# Designing a minibinder for a DUF3718 protein

The target is a DUF3718 domain-containing protein from Gammaproteobacteria.

Target sequence: MIKPIMGMMFLSATSVVNATEHDRMTRYCTAHADMTSTVFGLRKVEGVSLASFISQVEASGKNLNSNTRYFFTHAYNVPIKYSKKQVFDSAYELCFSSYDSLVAKK

Starting binder: MSPLEKLKSIVERAAESGLDNIEEYIEEVRETFKEEFKGKSKAEIAVMLFFFYKAEKLSESDDLDDDFVSDFKSIRDALREKFKKNE

In silico complex, binder last:
Amino acid sequence: MIKPIMGMMFLSATSVVNATEHDRMTRYCTAHADMTSTVFGLRKVEGVSLASFISQVEASGKNLNSNTRYFFTHAYNVPIKYSKKQVFDSAYELCFSSYDSLVAKK
Amino acid sequence: MSPLEKLKSIVERAAESGLDNIEEYIEEVRETFKEEFKGKSKAEIAVMLFFFYKAEKLSESDDLDDDFVSDFKSIRDALREKFKKNE
């Protein structure tokens, strides 16, 4: 059992470092993907274009940062026939592949 | 129930339904809060419902440390201020 225990310890140490990084990435990208999939649902409401949506948000006193706009735009760029889960997965993959760029300058 | 709690209840039911019937919840908001949403379009109410729910849910995750969470906390505060005058 030494080999499995050493492997678990090495993986556990690597997993703690990777799990800490991975946990931050997972929480960040889950939040963005969840929001993107919800914005996709709002896109289906008549009269809610991306421009009108952003205008209404910013009229309530909040300027959206570029990362938030990026994911809102994604919700309007995916095919309308996507399921909510497909939108979530698409946004999650986009977030993971772009993570360093999204957080490096923030 | 406070006006904010009434709104949260409507929003939570709409979100659990997957937003497929959001128009029914838009009308429920309009009837429940006639003066607050007087003159607001269907689209305007839909956006406010959506952001109120998501802003409240994401603001409860104080351990997320990024601009995304800050955006939604600001929206939450603006929405809460709007509904304080309905108490």

All structures and outcomes here are computational predictions, and none has been checked by experiment.

## Binder helices 3 and 4 and the loop between them

The first candidate, E44D+F51M, leaves predicted binding about unchanged. The shorter aspartate hardly reaches target Q56, which the glutamate lay against. Binder F51 meets target F53, V57 and F72, whereas methionine keeps only V57, suggesting that the ring is dispensable. The starting design remains the baseline, the best design so far.

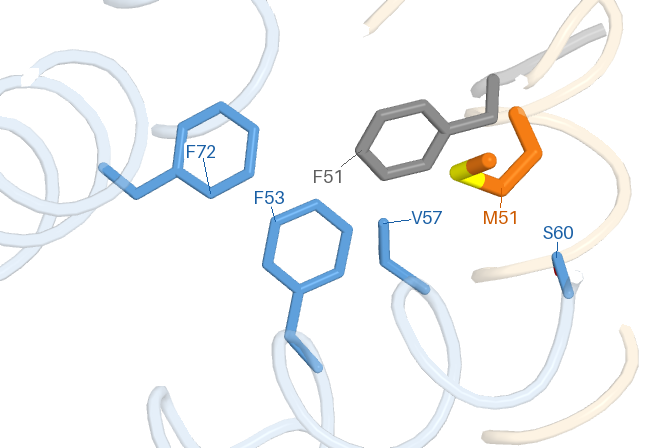
F51M beside target F53, V57 and F72, with the old side chain gray, the new one orange and target residues blue. These views use one predicted model apiece and draw its polar contacts as dashes; the text follows the consensus of the predictions, so the two can differ.

L64F+D71L makes no clear difference to predicted binding. In the binder's loop, residue 64 moves from target R27 and A31 to A31, H32 and M35. Binder residue 71 trades a salt bridge to target K62 and hydrogen bonds to N65 and T68 for nonpolar contact with target V57, K62 and L64. These exchanges may offset each other, and neither mutation is kept.

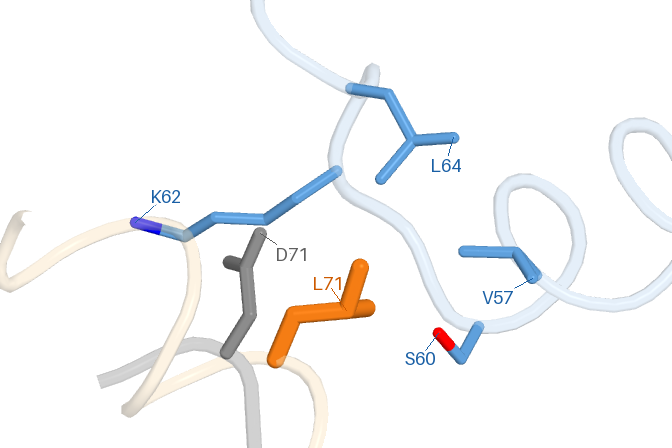
D71L near target V57, K62 and L64, with the old binder overlaid on the new pose.

With L58K+L64F, predicted binding is weaker. Binder L58 originally grazes target A31 and M35, while binder L64 rests against R27 and A31. The candidate cannot be placed reliably, so its contacts are unknown. Because L64F was tolerated in the previous pairing, a lysine beside nonpolar target residues is the likelier cause. The baseline stays.

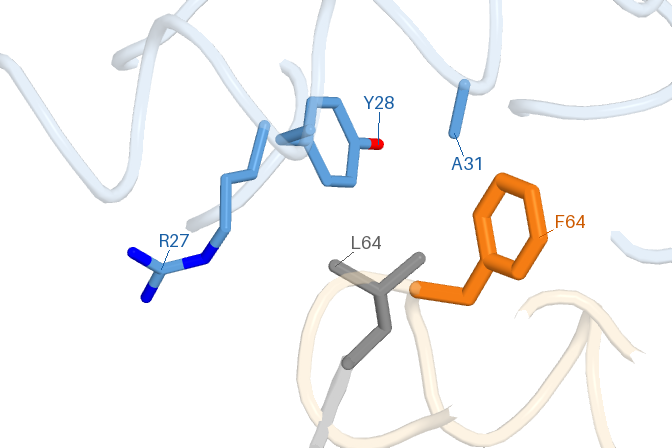
L64F with target R27, Y28 and A31.

F68M+F72L is level with the baseline by the score and is set aside. Binder M68 covers target A31, H32 and M35 as the phenylalanine did, and binder L72 still touches M35. Nonaromatic hydrophobic side chains seem adequate on this part of helix 4.

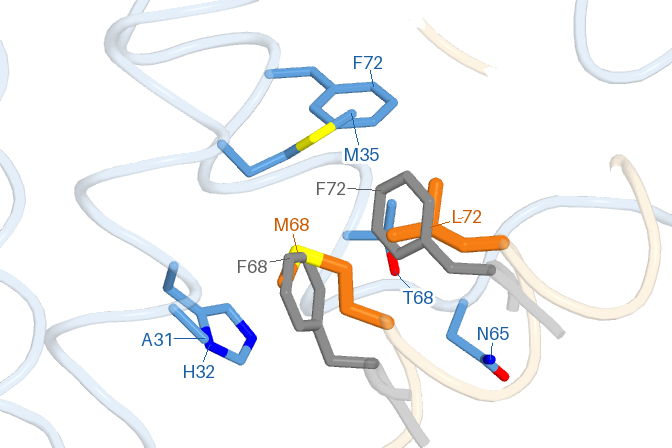
F68M+F72L facing target A31, H32 and M35.

Predicted binding holds steady under K54L+D63L+S74E, and the baseline is retained. Binder residue 54 loses its salt bridge to target D34 and hydrogen bond to T38, keeping M35. Binder residue 63 exchanges a salt bridge with target R27 for packing along R24, R27 and Y28, and binder E74 only skims target K62. The lost salt bridges appear replaceable.

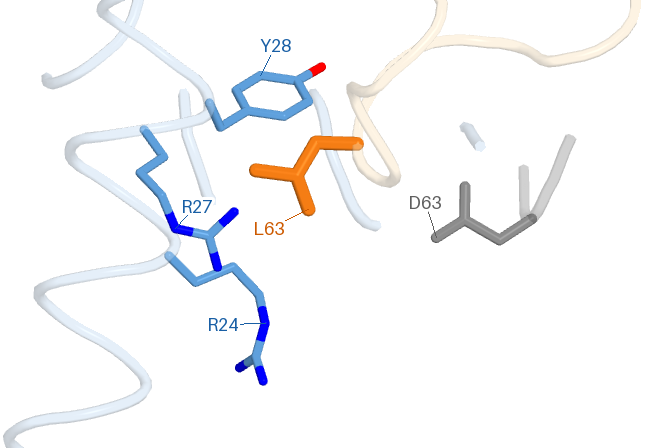
D63L near target R24, R27 and Y28, with the old binder overlaid on the new pose.

## Along helix 3

E44W+L58P is predicted to diminish binding and is dropped. In the baseline, binder E44 touches target Q56, and binder L58 lies at the edge of target A31 and M35. No dependable complex emerges for comparison. Proline lacks the backbone NH that a helix uses for hydrogen bonding and could distort helix 3, although the bulky tryptophan may also contribute.

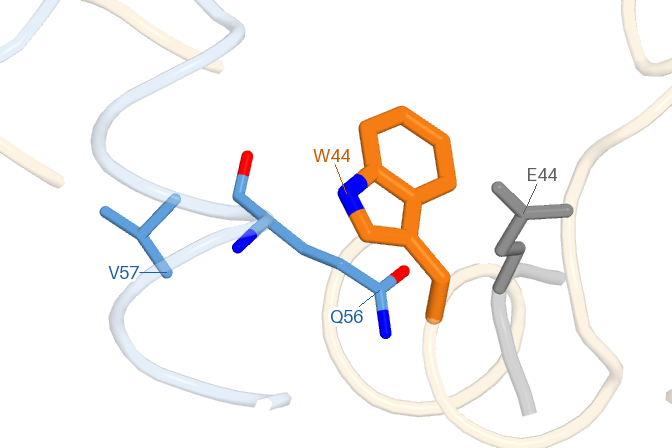
E44W by target Q56 and V57, with the variant placed on the earlier design's pose.

K54E+L58Y brings a large predicted gain. Where leucine made only glancing contact, binder Y58 lies against target A31 and hydrogen-bonds to D34. Binder E54 still touches target M35, but gives up the lysine's bonds to D34 and T38 and puts a negative charge near D34. That looks unfavorable, so the tyrosine, offering both a ring and a hydroxyl, is the more plausible source of the gain, though it is not tested alone. Both mutations enter the baseline.

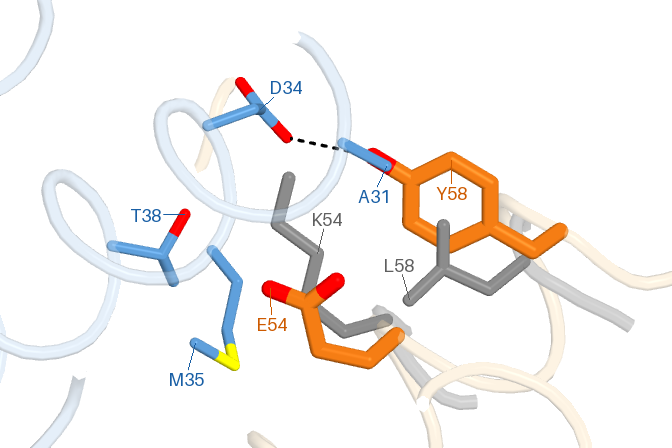
K54E+L58Y with target A31, D34, M35 and T38.

K42R+V47M+F51L is inferior by the score. Binder residue 42 loses its contact with target V45. Binder M47 adds target V48 to F53 and Q56, while binder L51 keeps target F53 and V57 and swaps target L64 for Q56. Nearby, binder A43, E44 and F50 lose some packing, so helix 3 may sit less well. None of the three is carried forward.

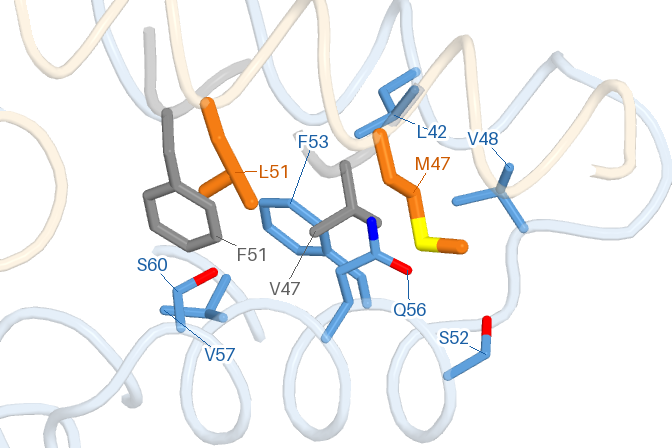
V47M+F51L among target V48, F53, Q56 and V57.

For E44M+F50I, predicted binding is reduced. Binder residue 44 touches target Q56 either way. Binder F50 occupies a largely hydrophobic pocket formed by target M35, T38, V39, L42, F53 and F72, and isoleucine no longer reaches that F72. The smaller, branched side chain probably fills the pocket less well, and the baseline stands.

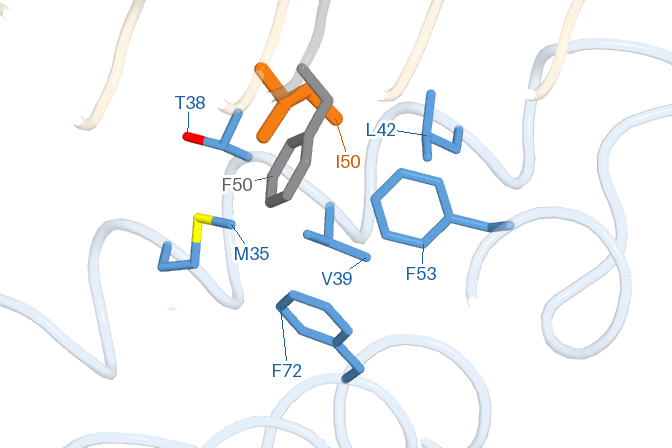
F50I amid target M35, T38, V39, L42, F53 and F72.

## The loop before helix 2, helix 4 and the central pocket

L19F+F68V is predicted to boost binding and becomes the baseline. Binder L19 scarcely met target T38, but phenylalanine settles against T38 and G41, where glycine's lack of a side chain may leave room for a ring. Neighboring binder D20 gains a salt bridge to target K44. Meanwhile, binder residue 68 withdraws from target A31, H32 and M35 and only brushes N65 and T68, as binder Y58 picks up M35 and binder L64 picks up A31. Either site could supply the gain.

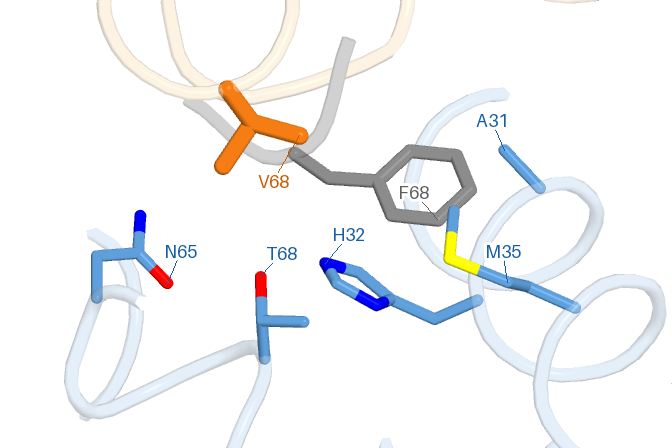
F68V with target A31, H32, M35, N65 and T68.

D20E+V68H produces a large predicted loss and is discarded. Although it keeps the charge, binder E20 loses the salt bridge to target K44. Binder H68 makes more contact than valine, touching target M35 and hydrogen-bonding to T68, yet binder D65 loses a hydrogen bond to target N65 and binder D67 stops packing there. New contacts at one position may come at its neighbors' expense.

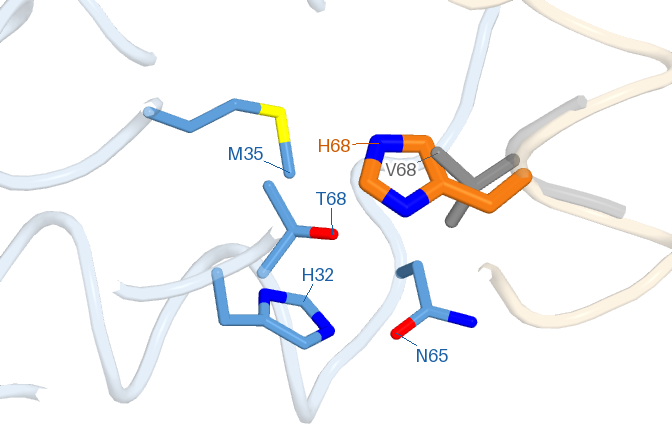
V68H near target H32, M35, N65 and T68.

With F50L+Y58F, predicted binding is much weaker. Binder L50 retains target T38 and L42 but loses V39, F53 and F72. Lacking the hydroxyl, binder F58 cannot hydrogen-bond to target D34, and it also leaves M35. An underfilled pocket would agree with the F50I candidate, but the two mutations' effects cannot be separated. The baseline keeps F50 and Y58.

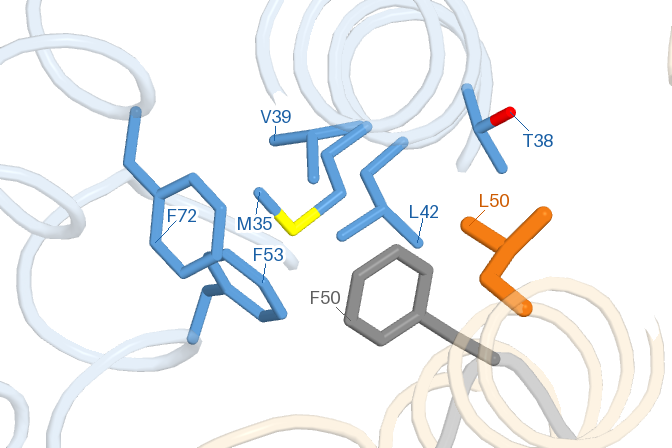
F50L amid target T38, V39, L42, F53 and F72.

V11A+I22V+L79Y is superior by the score, and all three mutations are adopted. On helix 2, binder V22 sits against target V45, which isoleucine only grazed. Binder residues 11 and 79 have no lasting target contact before or after, so any effect from them is presumably indirect. Binder F19 shifts from target T38 to L42, and binder K42 forms a salt bridge with target E46 as binder D20 loses its own with K44. This edge of the interface may be settling into a better fit.

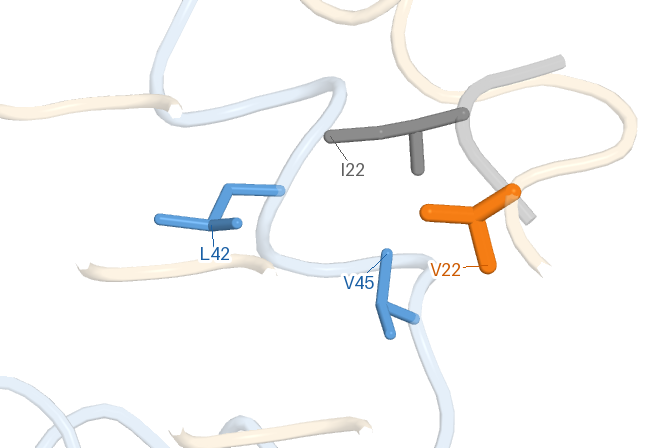
I22V beside target L42 and V45.

## The polar rim and the loop before helix 4

Predicted binding is improved by F51E+D63E, which joins the baseline. Binder residue 51 leaves target F53 and V57 to hydrogen-bond with S60, consistent with the earlier hint that its ring is dispensable. Binder E63 still touches target R27, but the salt bridge passes to binder D62. Binder D71 exchanges its salt bridge with target K62 for a hydrogen bond to that residue's backbone. The gain may come from this rearranged polar network.

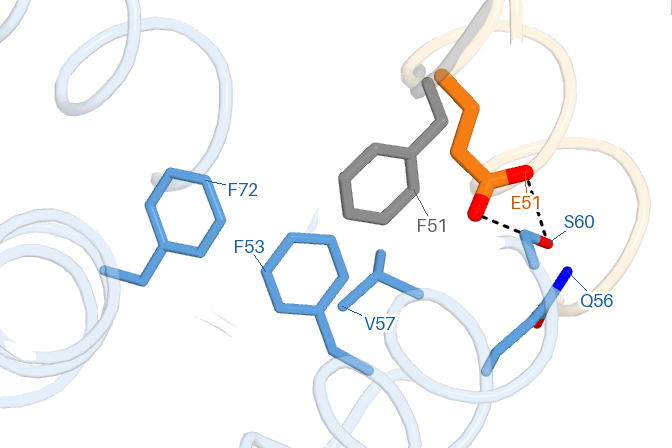
F51E with target F53, V57 and S60.

E51D+F72M gives neither a clear predicted gain nor a loss. Binder D51 preserves the hydrogen bond to target S60 and adds a salt bridge to K62, while binder M72 largely loses the phenylalanine's contact with target M35. The effects may cancel, or both may be small. The baseline is unchanged.

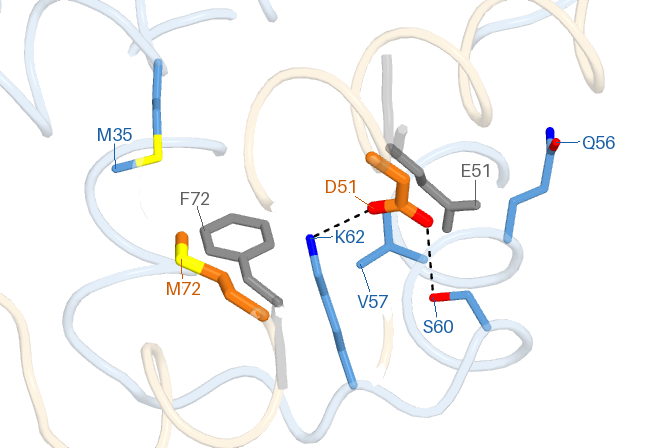
E51D+F72M with target M35, S60 and K62.

K57Y+L64S+D66N sharply reduces predicted binding and is not kept. Tyrosine cannot replace binder K57's salt bridge to target D34, and the small, polar binder S64 abandons the target patch of A31, H32 and M35. Binder N66 newly touches target Y28, but the whole binder shifts, with its F19 losing target G41 and V45 and its F50 losing target F72. Removing a charge pair and a hydrophobic anchor together plausibly unsettles the wider interface.

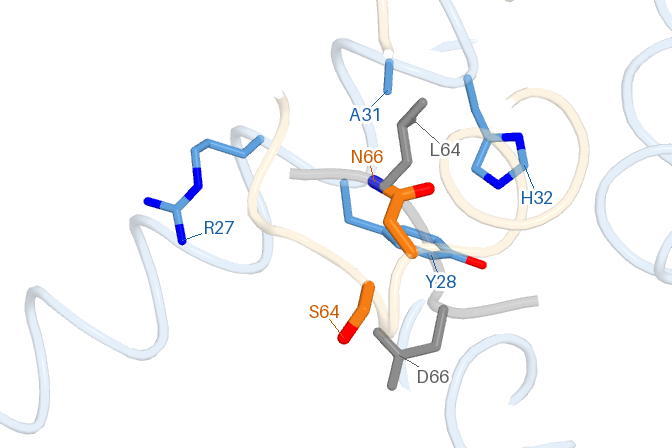
L64S+D66N near target Y28, A31 and H32, with the old binder overlaid on the new pose.

## The interface as a whole

The best design carries V11A+L19F+I22V+F51E+K54E+L58Y+D63E+F68V+L79Y, and its predicted binding is far stronger than that of the start, with a confidently modelled interface.

Final binder: MSPLEKLKSIAERAAESGFDNVEEYIEEVRETFKEEFKGKSKAEIAVMLFEFYEAEKYSESDELDDDVVSDFKSIRDAYREKFKKNE

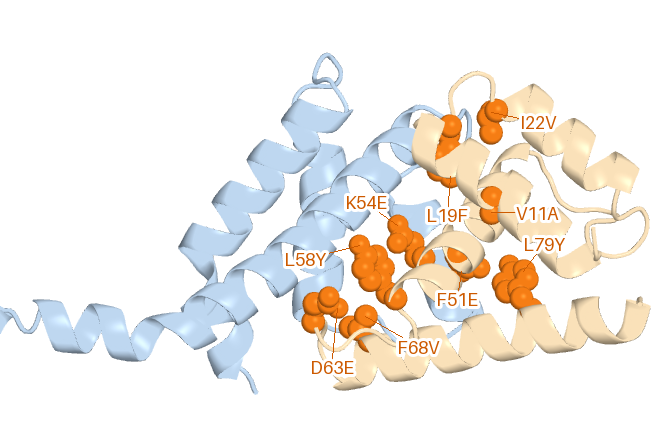
The final complex, with the target pale blue, the binder pale orange and side chains that differ from the start as orange spheres.

The predictions favor a hydrophobic center bordered by polar partners. At binder position 50, they prefer phenylalanine spanning the pocket around target V39, L42, F53 and F72. At binder 58, tyrosine covers target A31 and M35 while hydrogen-bonding to D34, and a hydrophobic residue at binder 64 covers target A31, H32 and M35. Binder F19 and V22 extend the interface toward target G41 and V45.

Around the rim, the favored design pairs binder K42 with target E46, K57 with target D34, D62 with target R27, and an acidic residue at 51 with target S60. It keeps binder 68 small.

The predictions argue against shrinking binder F50, putting lysine or proline at 58, removing the Y58 hydroxyl, combining D20E with V68H, or giving up K57 and L64 together. Since every candidate combines mutations, each single-position preference remains an inference.